User: A tryptophan sits in a glycine-rich loop at this site on the HAD domain-containing Swiss Army Knife RNA repair protein from Ostreococcus. I have the target and a 67-residue minibinder.

Target: MATDASETMVEDAVGAEDGFEELHVFDFDGTLVDTPTPKEGMRSYEIATGREWPFQGWWGRAESLEPPLTMASGPALDEYRESAANATVARVMMTGRRGKLRQSVEAVMRSFDINCHEHIFNCTGHDTLSYKQNELRRLVKKYKPKRVRIWEDRISHAREFQDMDVEFRSTHGVESWRVTLVEPSNDF

Starting binder: MSERQERIAAELKRRYGDNPTLFEFLLRHLLSSGPNPPESLEELAEQVRQADRERARSRGSDDDDDR

Structure prediction before any mutation:
């Protein structure tokens, strides 16, 4: 009776999945790493090779993440490094790219010294927003964080993720829920 | 700014004012809507969602080709 409460309080103090207090979720493209976009990337490919982009699609092609294309630091990379320096933070990369691109994405991440506790890819067949919302729910249940931070470059997704704060603050013990919209591309 | 835009801007500030990057971006979209301003926050949200979809399409991304 009394011992259960005492041991529960100690376990609750460490009760995050791996002793984490915070959950930080980072998008990949345009957030952690400034990866080439279809319009500019296909142009860069043509300049570098002398040939038109020979594949169907862009985001599903590993070649969009390989030489001669180049990658740059993303607008959230400094914040990622702050997260990585904090042992109480579970770090997650969550991308809409498909699972077949894991090796390519993780190779780029390694080149920027990015390594997260989870690297999540869309293997679900659902649209990107729905898949990401479901993964956010799973992550909160798994890590039981007091604080959640999410970085996203798509304004419509950032708005939807921010609106999820009501769901978690009342039912999951999340004390803080914050979505950071990083420098959106020139879409407005 | 029209009375409708002021009402929507006030709602944006009420709901997203504590998130300045999101608030400023949505406000900029509202104020740049030109002759066809949204009539509600819900319509603004739909315009932004539609613009995200059009951006993906116009940049050569198709089908299940997403990030």
């Amino acid at each position: 009776m009394a011992t259960d409460a005492s041991e529960t309080m100690v376990e609750d103090a460490v009760g995050a999945e791996d002793g984490f207090e915070e959950l930080h979720v980072f998008d990949f493209d345009g957030t952690l790493v400034d990866t080439p976009t279809p319009k500019e990337g296909m142009r860069s490919y043509e300049i570098a090779t002398g040939r038109e982009w020979p594949f169907q699609g862009w985001w599903g092609r590993a070649e969009s993440l390989e030489p001669p294309l180049t990658m740059a630091s993303g607008p959230a990379l400094d914040e990622y490094r702050e997260s990585a320096a904090n042992a109480t933070v579970a770090r997650v990369m969550m991308t809409g790219r498909r699972g077949k691109l894991r090796q390519s994405v993780e190779a780029v991440m390694r080149s920027f010294d990015i390594n997260c506790h989870e690297h999540i890819f869309n293997c679900t067949g659902h649209d990107t927003l729905s898949y990401k919302q479901n993964e956010l729910r799973r992550l909160v249940k798994k890590y039981k964080p007091k604080r959640v931070r999410i970085w996203e470059d798509r304004i419509s997704h950032a708005r939807e993720f921010q609106d999820m704060d009501v769901e978690f603050r009342s039912t999951h013990g999340v004390e803080s829920w914050r979505v950071t919209l990083v420098e959106p591309s020139n879409d407005f | 700014m029209s009375e409708r835009q002021e009402r929507i801007a006030a709602e944006l500030k009420r709901r997203y004012g504590d998130n300045p990057t999101l608030f400023e971006f949505l406000l900029r979209h509202l104020l740049s809507s030109g002759p066809n301003p949204p009539e509600s926050l819900e319509e603004l949200a739909e315009q932004v969602r539609q613009a995200d979809r059009e951006r993906a399409r116009s940049r050569g991304s198709d089908d299940d080709d997403d990030r």

How do they fit together?

Model: That tryptophan is the target's W59, and the binder's acidic tail lies against it, ending in R67. The binder's helices meet the target helix running from I155 to D163. All structures and binding effects here come from computation, not experiment. Each variant is compared with the baseline, the best design so far.

User: Tell me if swapping A to L at position 45 compromises binding.

Model: Yes, binding is predicted to suffer, so A45 stays. Either side chain rests against the target's R159 from the third helix. With leucine, salt bridges form elsewhere, but the binder's V48 leaves the target's S156. The extra bulk may nudge the helix out of place.

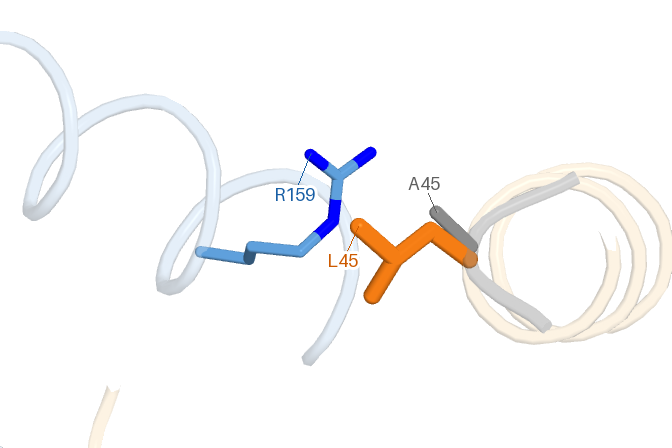
A to L at position 45 beside the target's R159, with the old side chain gray, the new one orange and target residues blue. In every panel, a dashed line is a polar contact in that particular model; the text goes by what most predictions agree on, which may be fewer bonds.

User: If the binder carried R to Y at position 59, would it bind more strongly?

Model: No, predicted binding stays about the same, and the baseline stands. This loop arginine only grazes the target. Tyrosine settles against the target's P38, but the binder's R55 loses its salt bridge to the target's D187, perhaps offsetting the gain.

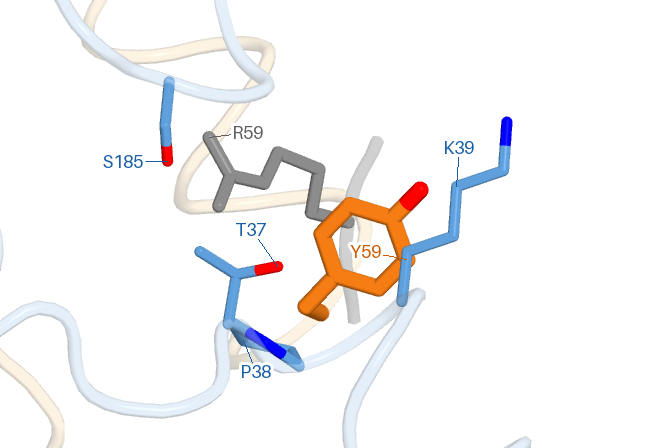
R to Y at position 59, with the target's T37, P38, K39 and S185.

User: Should I expect A to D at position 56 to boost binding?

Model: Yes, a boost is predicted, and this becomes the baseline. Alanine, at the end of the third helix, has no steady contact. Aspartate lies against the target's W59 and makes a backbone hydrogen bond with it. The binder's D52 and R67 also gain contacts with the target's R154 and G96, respectively, suggesting that the whole region seats better.

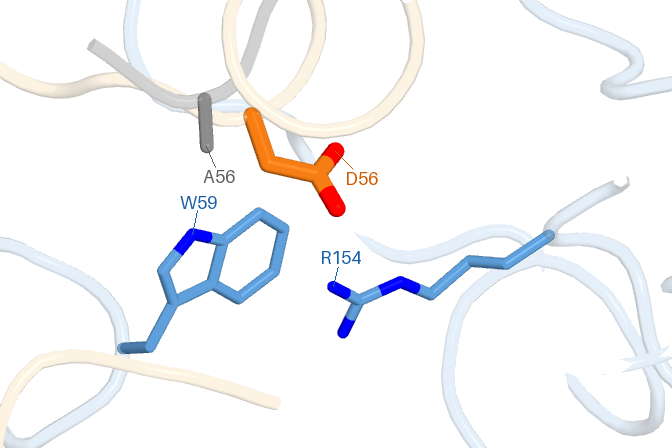
A to D at position 56, with the target's W59 and R154.

User: Report the expected outcome of R to T at position 15 together with R to V at position 67.

Model: Binding is likely much impaired, so both arginines stay. In the first helix, R15 forms a salt bridge with the target's D163, while threonine holds on to nothing. R67 pairs with the target's D27 and D153, whereas valine merely leans on W59 and R97. Lost charge pairing is a plausible cause, but either swap could be responsible.

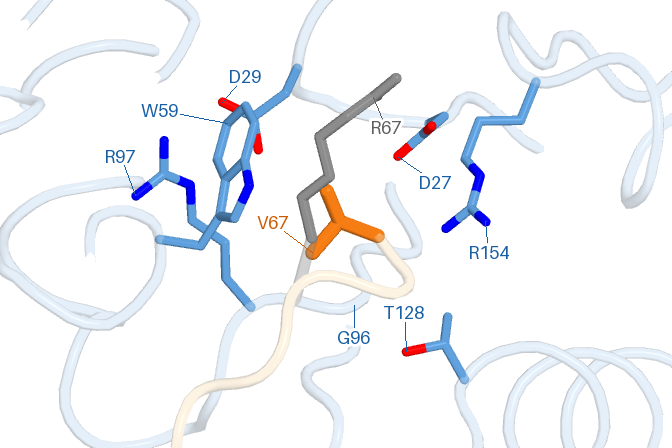
R to V at position 67, with target residues including D27, D29, W59 and R97.

User: Do S to T at position 33 and D to A at position 56 together compromise binding?

Model: Yes, the prediction is weaker, and neither is kept. Loop position 33 has no steady contact either way. Alanine at 56 retains the backbone hydrogen bond but stops packing against the target's W59. Given the earlier gain from aspartate alone, this reversal is the likelier cause.

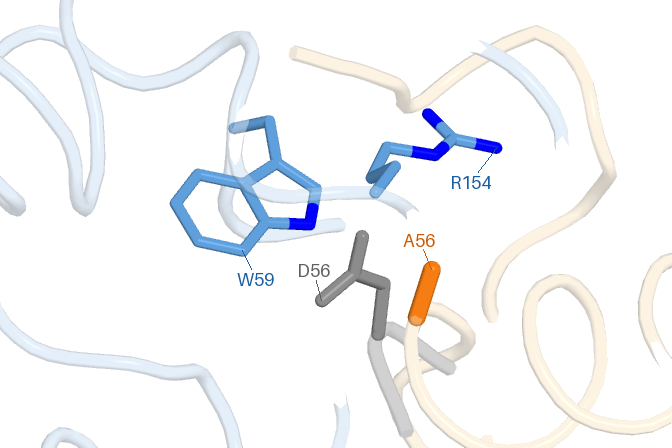
D to A at position 56, with the target's W59 and R154.

User: Would D to N at position 18 make binding stronger?

Model: No, computed binding is about level, so D18 remains. Both versions of this loop residue make a backbone hydrogen bond with the target's R178, which presumably depends little on side-chain charge.

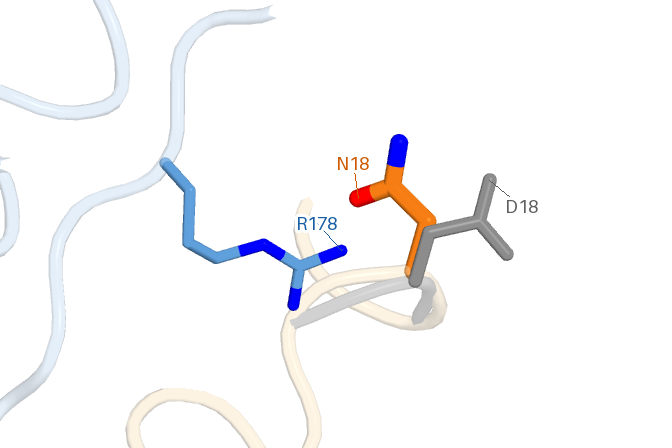
D to N at position 18, with the target's R178.

User: Should I expect a boost from D to L at position 66?

Model: No, expect little change, and the baseline holds. The tail's aspartate hydrogen-bonds to the target's T128 and pairs with R154, while leucine only brushes its surroundings. New hydrogen bonds from the binder's R59 and R67 may compensate.

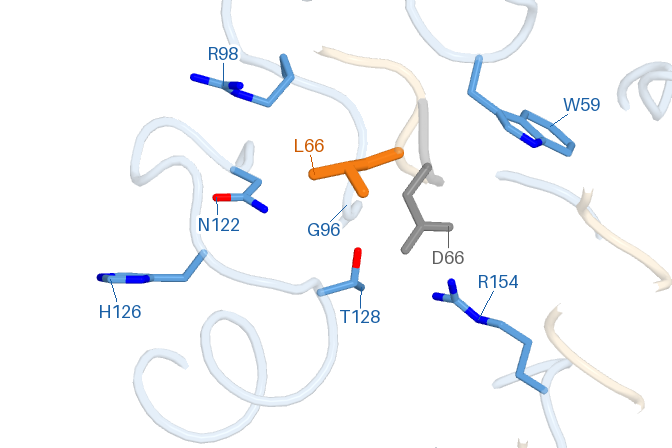
D to L at position 66, with target residues including W59, T128 and R154.

User: What is the expected outcome of E to D at position 54?

Model: Binding is likely comparable, and the swap is not adopted. Neither acid makes steady contact with the target from this spot on the third helix.

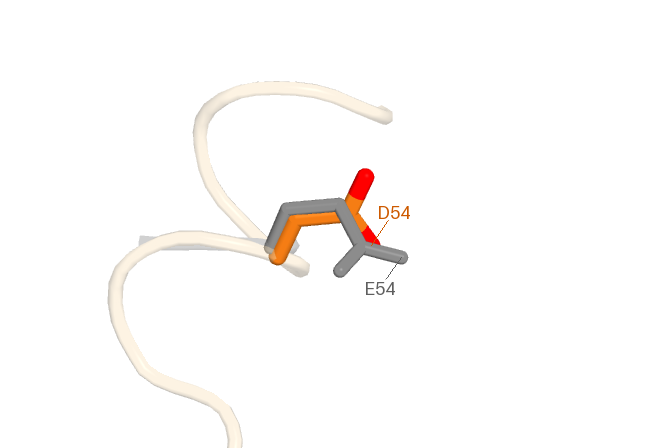
E to D at position 54, with no target residue near enough to draw.

User: Tell me if T to Q at position 21 plus D to E at position 52 compromises binding.

Model: It doesn't; the pair is predicted to strengthen it, and both enter the baseline. In the second helix, glutamine gives up threonine's hydrogen bond to the backbone of the target's L181. In the third, glutamate preserves aspartate's hydrogen bonds to the target's I155 and S156 and adds packing against I155. An acid suits the start of a helix, where backbone NH groups are exposed. The longer reach may help, but neither swap can be credited alone.

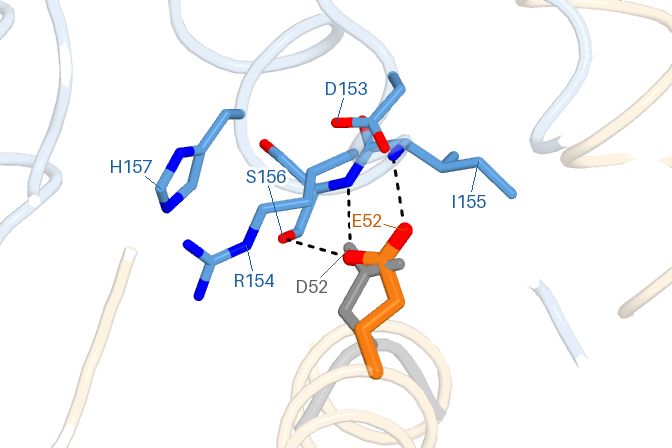
D to E at position 52, with the target's D153 through H157.

User: If the binder carried R to N at position 67, would its grip tighten?

Model: No, it is predicted to weaken sharply, so R67 stays. Arginine lies against the target's D29, W59 and R154 and forms a salt bridge with D153. Asparagine instead hydrogen-bonds to the target's R61, the binder shifts, and its D56 leaves W59. This suggests that the long, positive side chain anchors the tail.

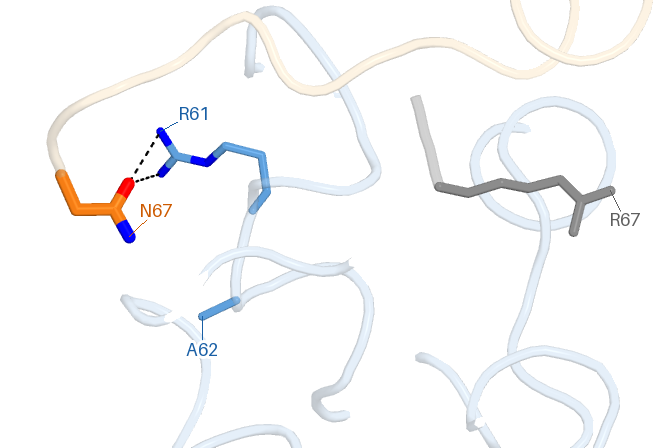
R to N at position 67, with the old binder laid onto the new pose beside the target's R61 and A62.

User: Should I expect L to M at position 22 with F to Y at position 25 to help?

Model: No, expect a steep decline; both are dropped. In the second helix, methionine keeps leucine's contacts with the target's A158, R159 and Q162 and adds I155. Tyrosine stays on the target's I155 and L181 but trades P184 for F188. Meanwhile the binder's Y16 loses its hold on the target's D163. The longer side chains may disturb the neighboring helix, though their effects cannot be separated.

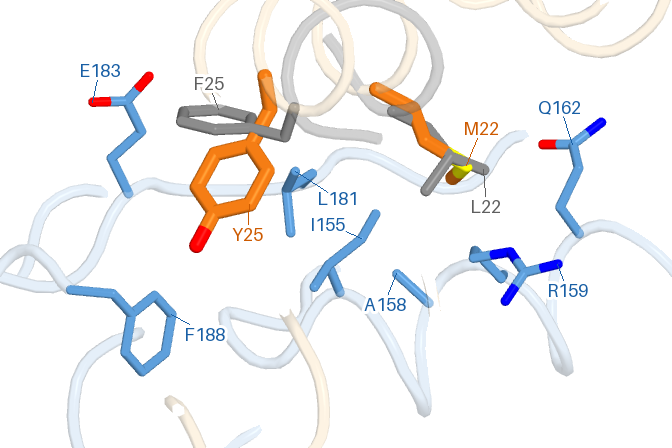
L to M at position 22 and F to Y at position 25, with target residues including I155, R159, L181 and F188.

User: Report the expected outcome of R to K at position 57.

Model: It is likely on a par with the baseline, which is unchanged. Both loop residues are positive and only skim the target's P38.

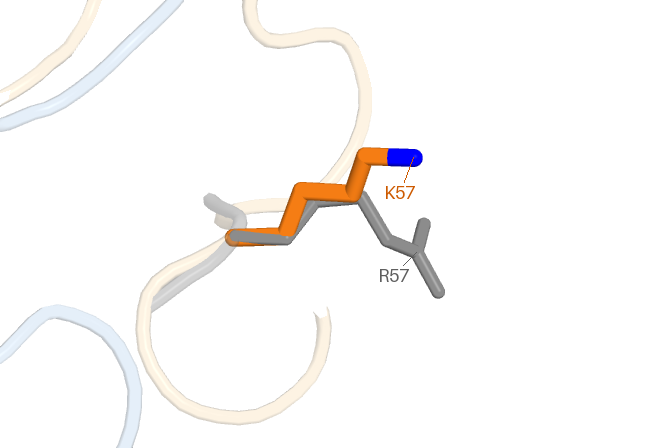
R to K at position 57, with no target residue close enough to show.

User: Does D to S at position 56 compromise binding?

Model: Yes, modelled binding falls, and D56 stays. Serine loses the packing and backbone hydrogen bond with the target's W59, despite contacts gained elsewhere. Like alanine, it may be too small, or lack a useful negative charge near the target's R154.

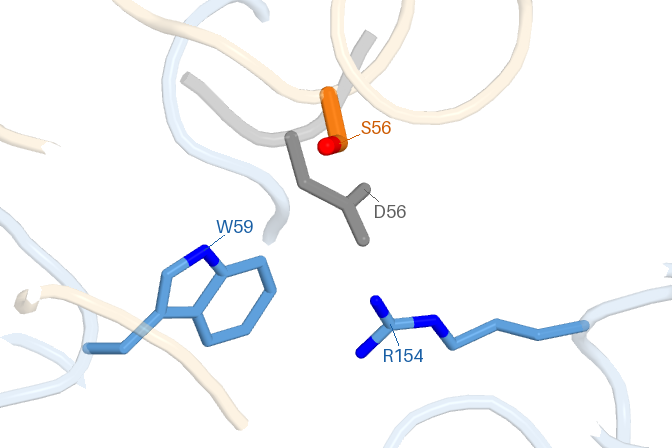
D to S at position 56, with the target's W59 and R154.

User: Would binding get stronger with E to K at position 52?

Model: No, it is predicted to be far weaker, so E52 remains. The variant has no reliable modelled placement, leaving lysine's contacts unknown. Plausibly, a positive charge cannot replace glutamate's hydrogen bonds to the target's I155 and S156 and is repelled by R154.

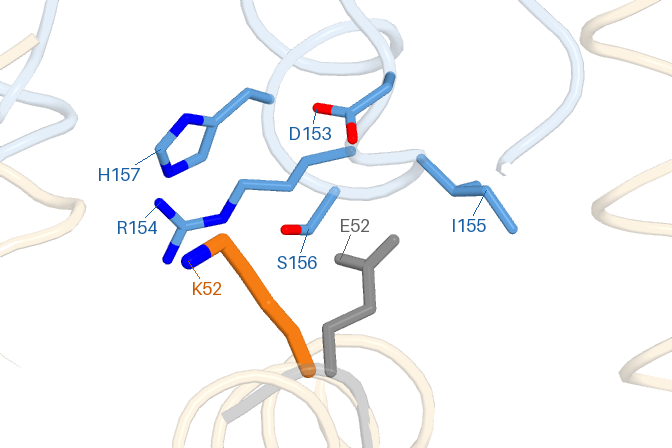
E to K at position 52, with the variant laid onto the earlier pose beside the target's D153 through H157.

User: Should I expect a boost from N to I at position 19 plus D to Y at position 64?

Model: No, expect a large drop, and neither carries forward. Asparagine, in the loop before the second helix, hydrogen-bonds to the target's Q162 and the backbone of V179. Isoleucine's side chain cannot, and just rests on Q162. The binder's L22 and F25 also lose some packing. In the tail, tyrosine meets the target's G125, where aspartate grazed R98. I suspect the lost hydrogen bonds, but this pair cannot establish that.

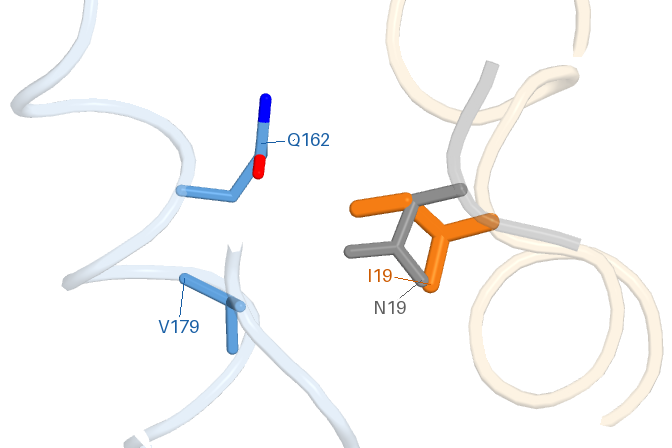
N to I at position 19, with the target's Q162 and V179.

User: What is the expected outcome of R to H at position 55 with D to K at position 62?

Model: Binding is likely similar, so the baseline stays. On the third helix, histidine packs against the target's F188, replacing arginine's glancing contacts without evident benefit. Tail position 62 has no steady partner with either charge.

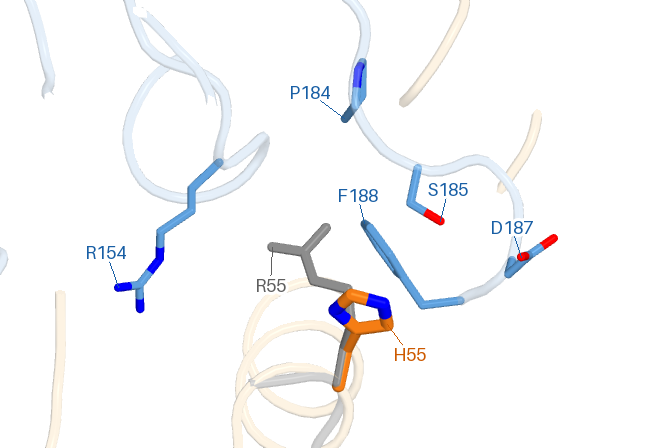
R to H at position 55, with target residues including R154, D187 and F188.

User: Tell me if F to Q at position 25 compromises binding.

Model: It doesn't; predicted binding improves, and this becomes the baseline. Glutamine keeps phenylalanine's packing against the target's I155 and L181 but lets go of P184. The binder's R55 now meets the target's F188, and its S58 hydrogen-bonds to the backbone of the target's W58. A slimmer side chain may let the binder settle, though the local contacts alone don't explain the gain.

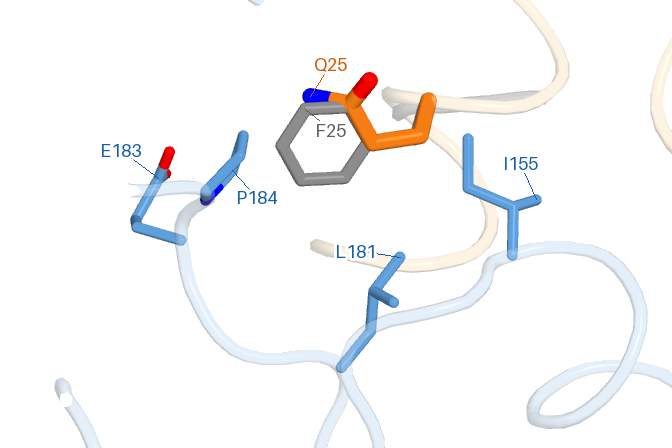
F to Q at position 25, with the target's I155, L181, E183 and P184.

User: Which design comes out best overall?

Model: The one combining T to Q at position 21, F to Q at position 25, D to E at position 52 and A to D at position 56. It is predicted to bind far better than the start, with a confidently modelled interface.

Its sequence: MSERQERIAAELKRRYGDNPQLFEQLLRHLLSSGPNPPESLEELAEQVRQAERERDRSRGSDDDDDR

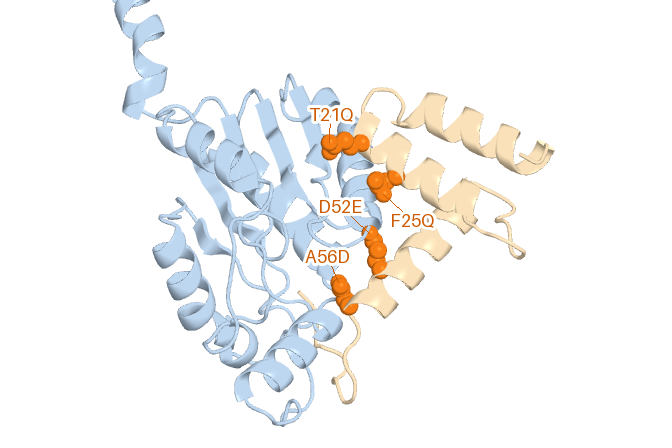
The final complex, with the target pale blue, the binder pale orange and side chains that differ from the start as orange spheres.

User: What does this target want from a binder?

Model: The predictions favor an acid at binder position 52, capping the target helix at I155 and S156, aspartate at 56 against the target's W59, and arginine at 67 reaching the target's D153. The binder's D65 also hydrogen-bonds to the backbone around W59, though no variant tests it.

Along the target helix, they favor a small residue at binder position 45 and glutamine over phenylalanine at 25. The binder's R15 and Y16 hold the target's D163, while its N19 and L22 meet Q162. These look worth keeping, although Y16 is untested and the others change only in paired swaps.

Binder positions 18, 54, 55, 57, 59, 62 and 66 tolerate the swaps tried. The predictions argue against a positive charge at 52, alanine or serine at 56, a short neutral residue at 67, and leucine's bulk at 45.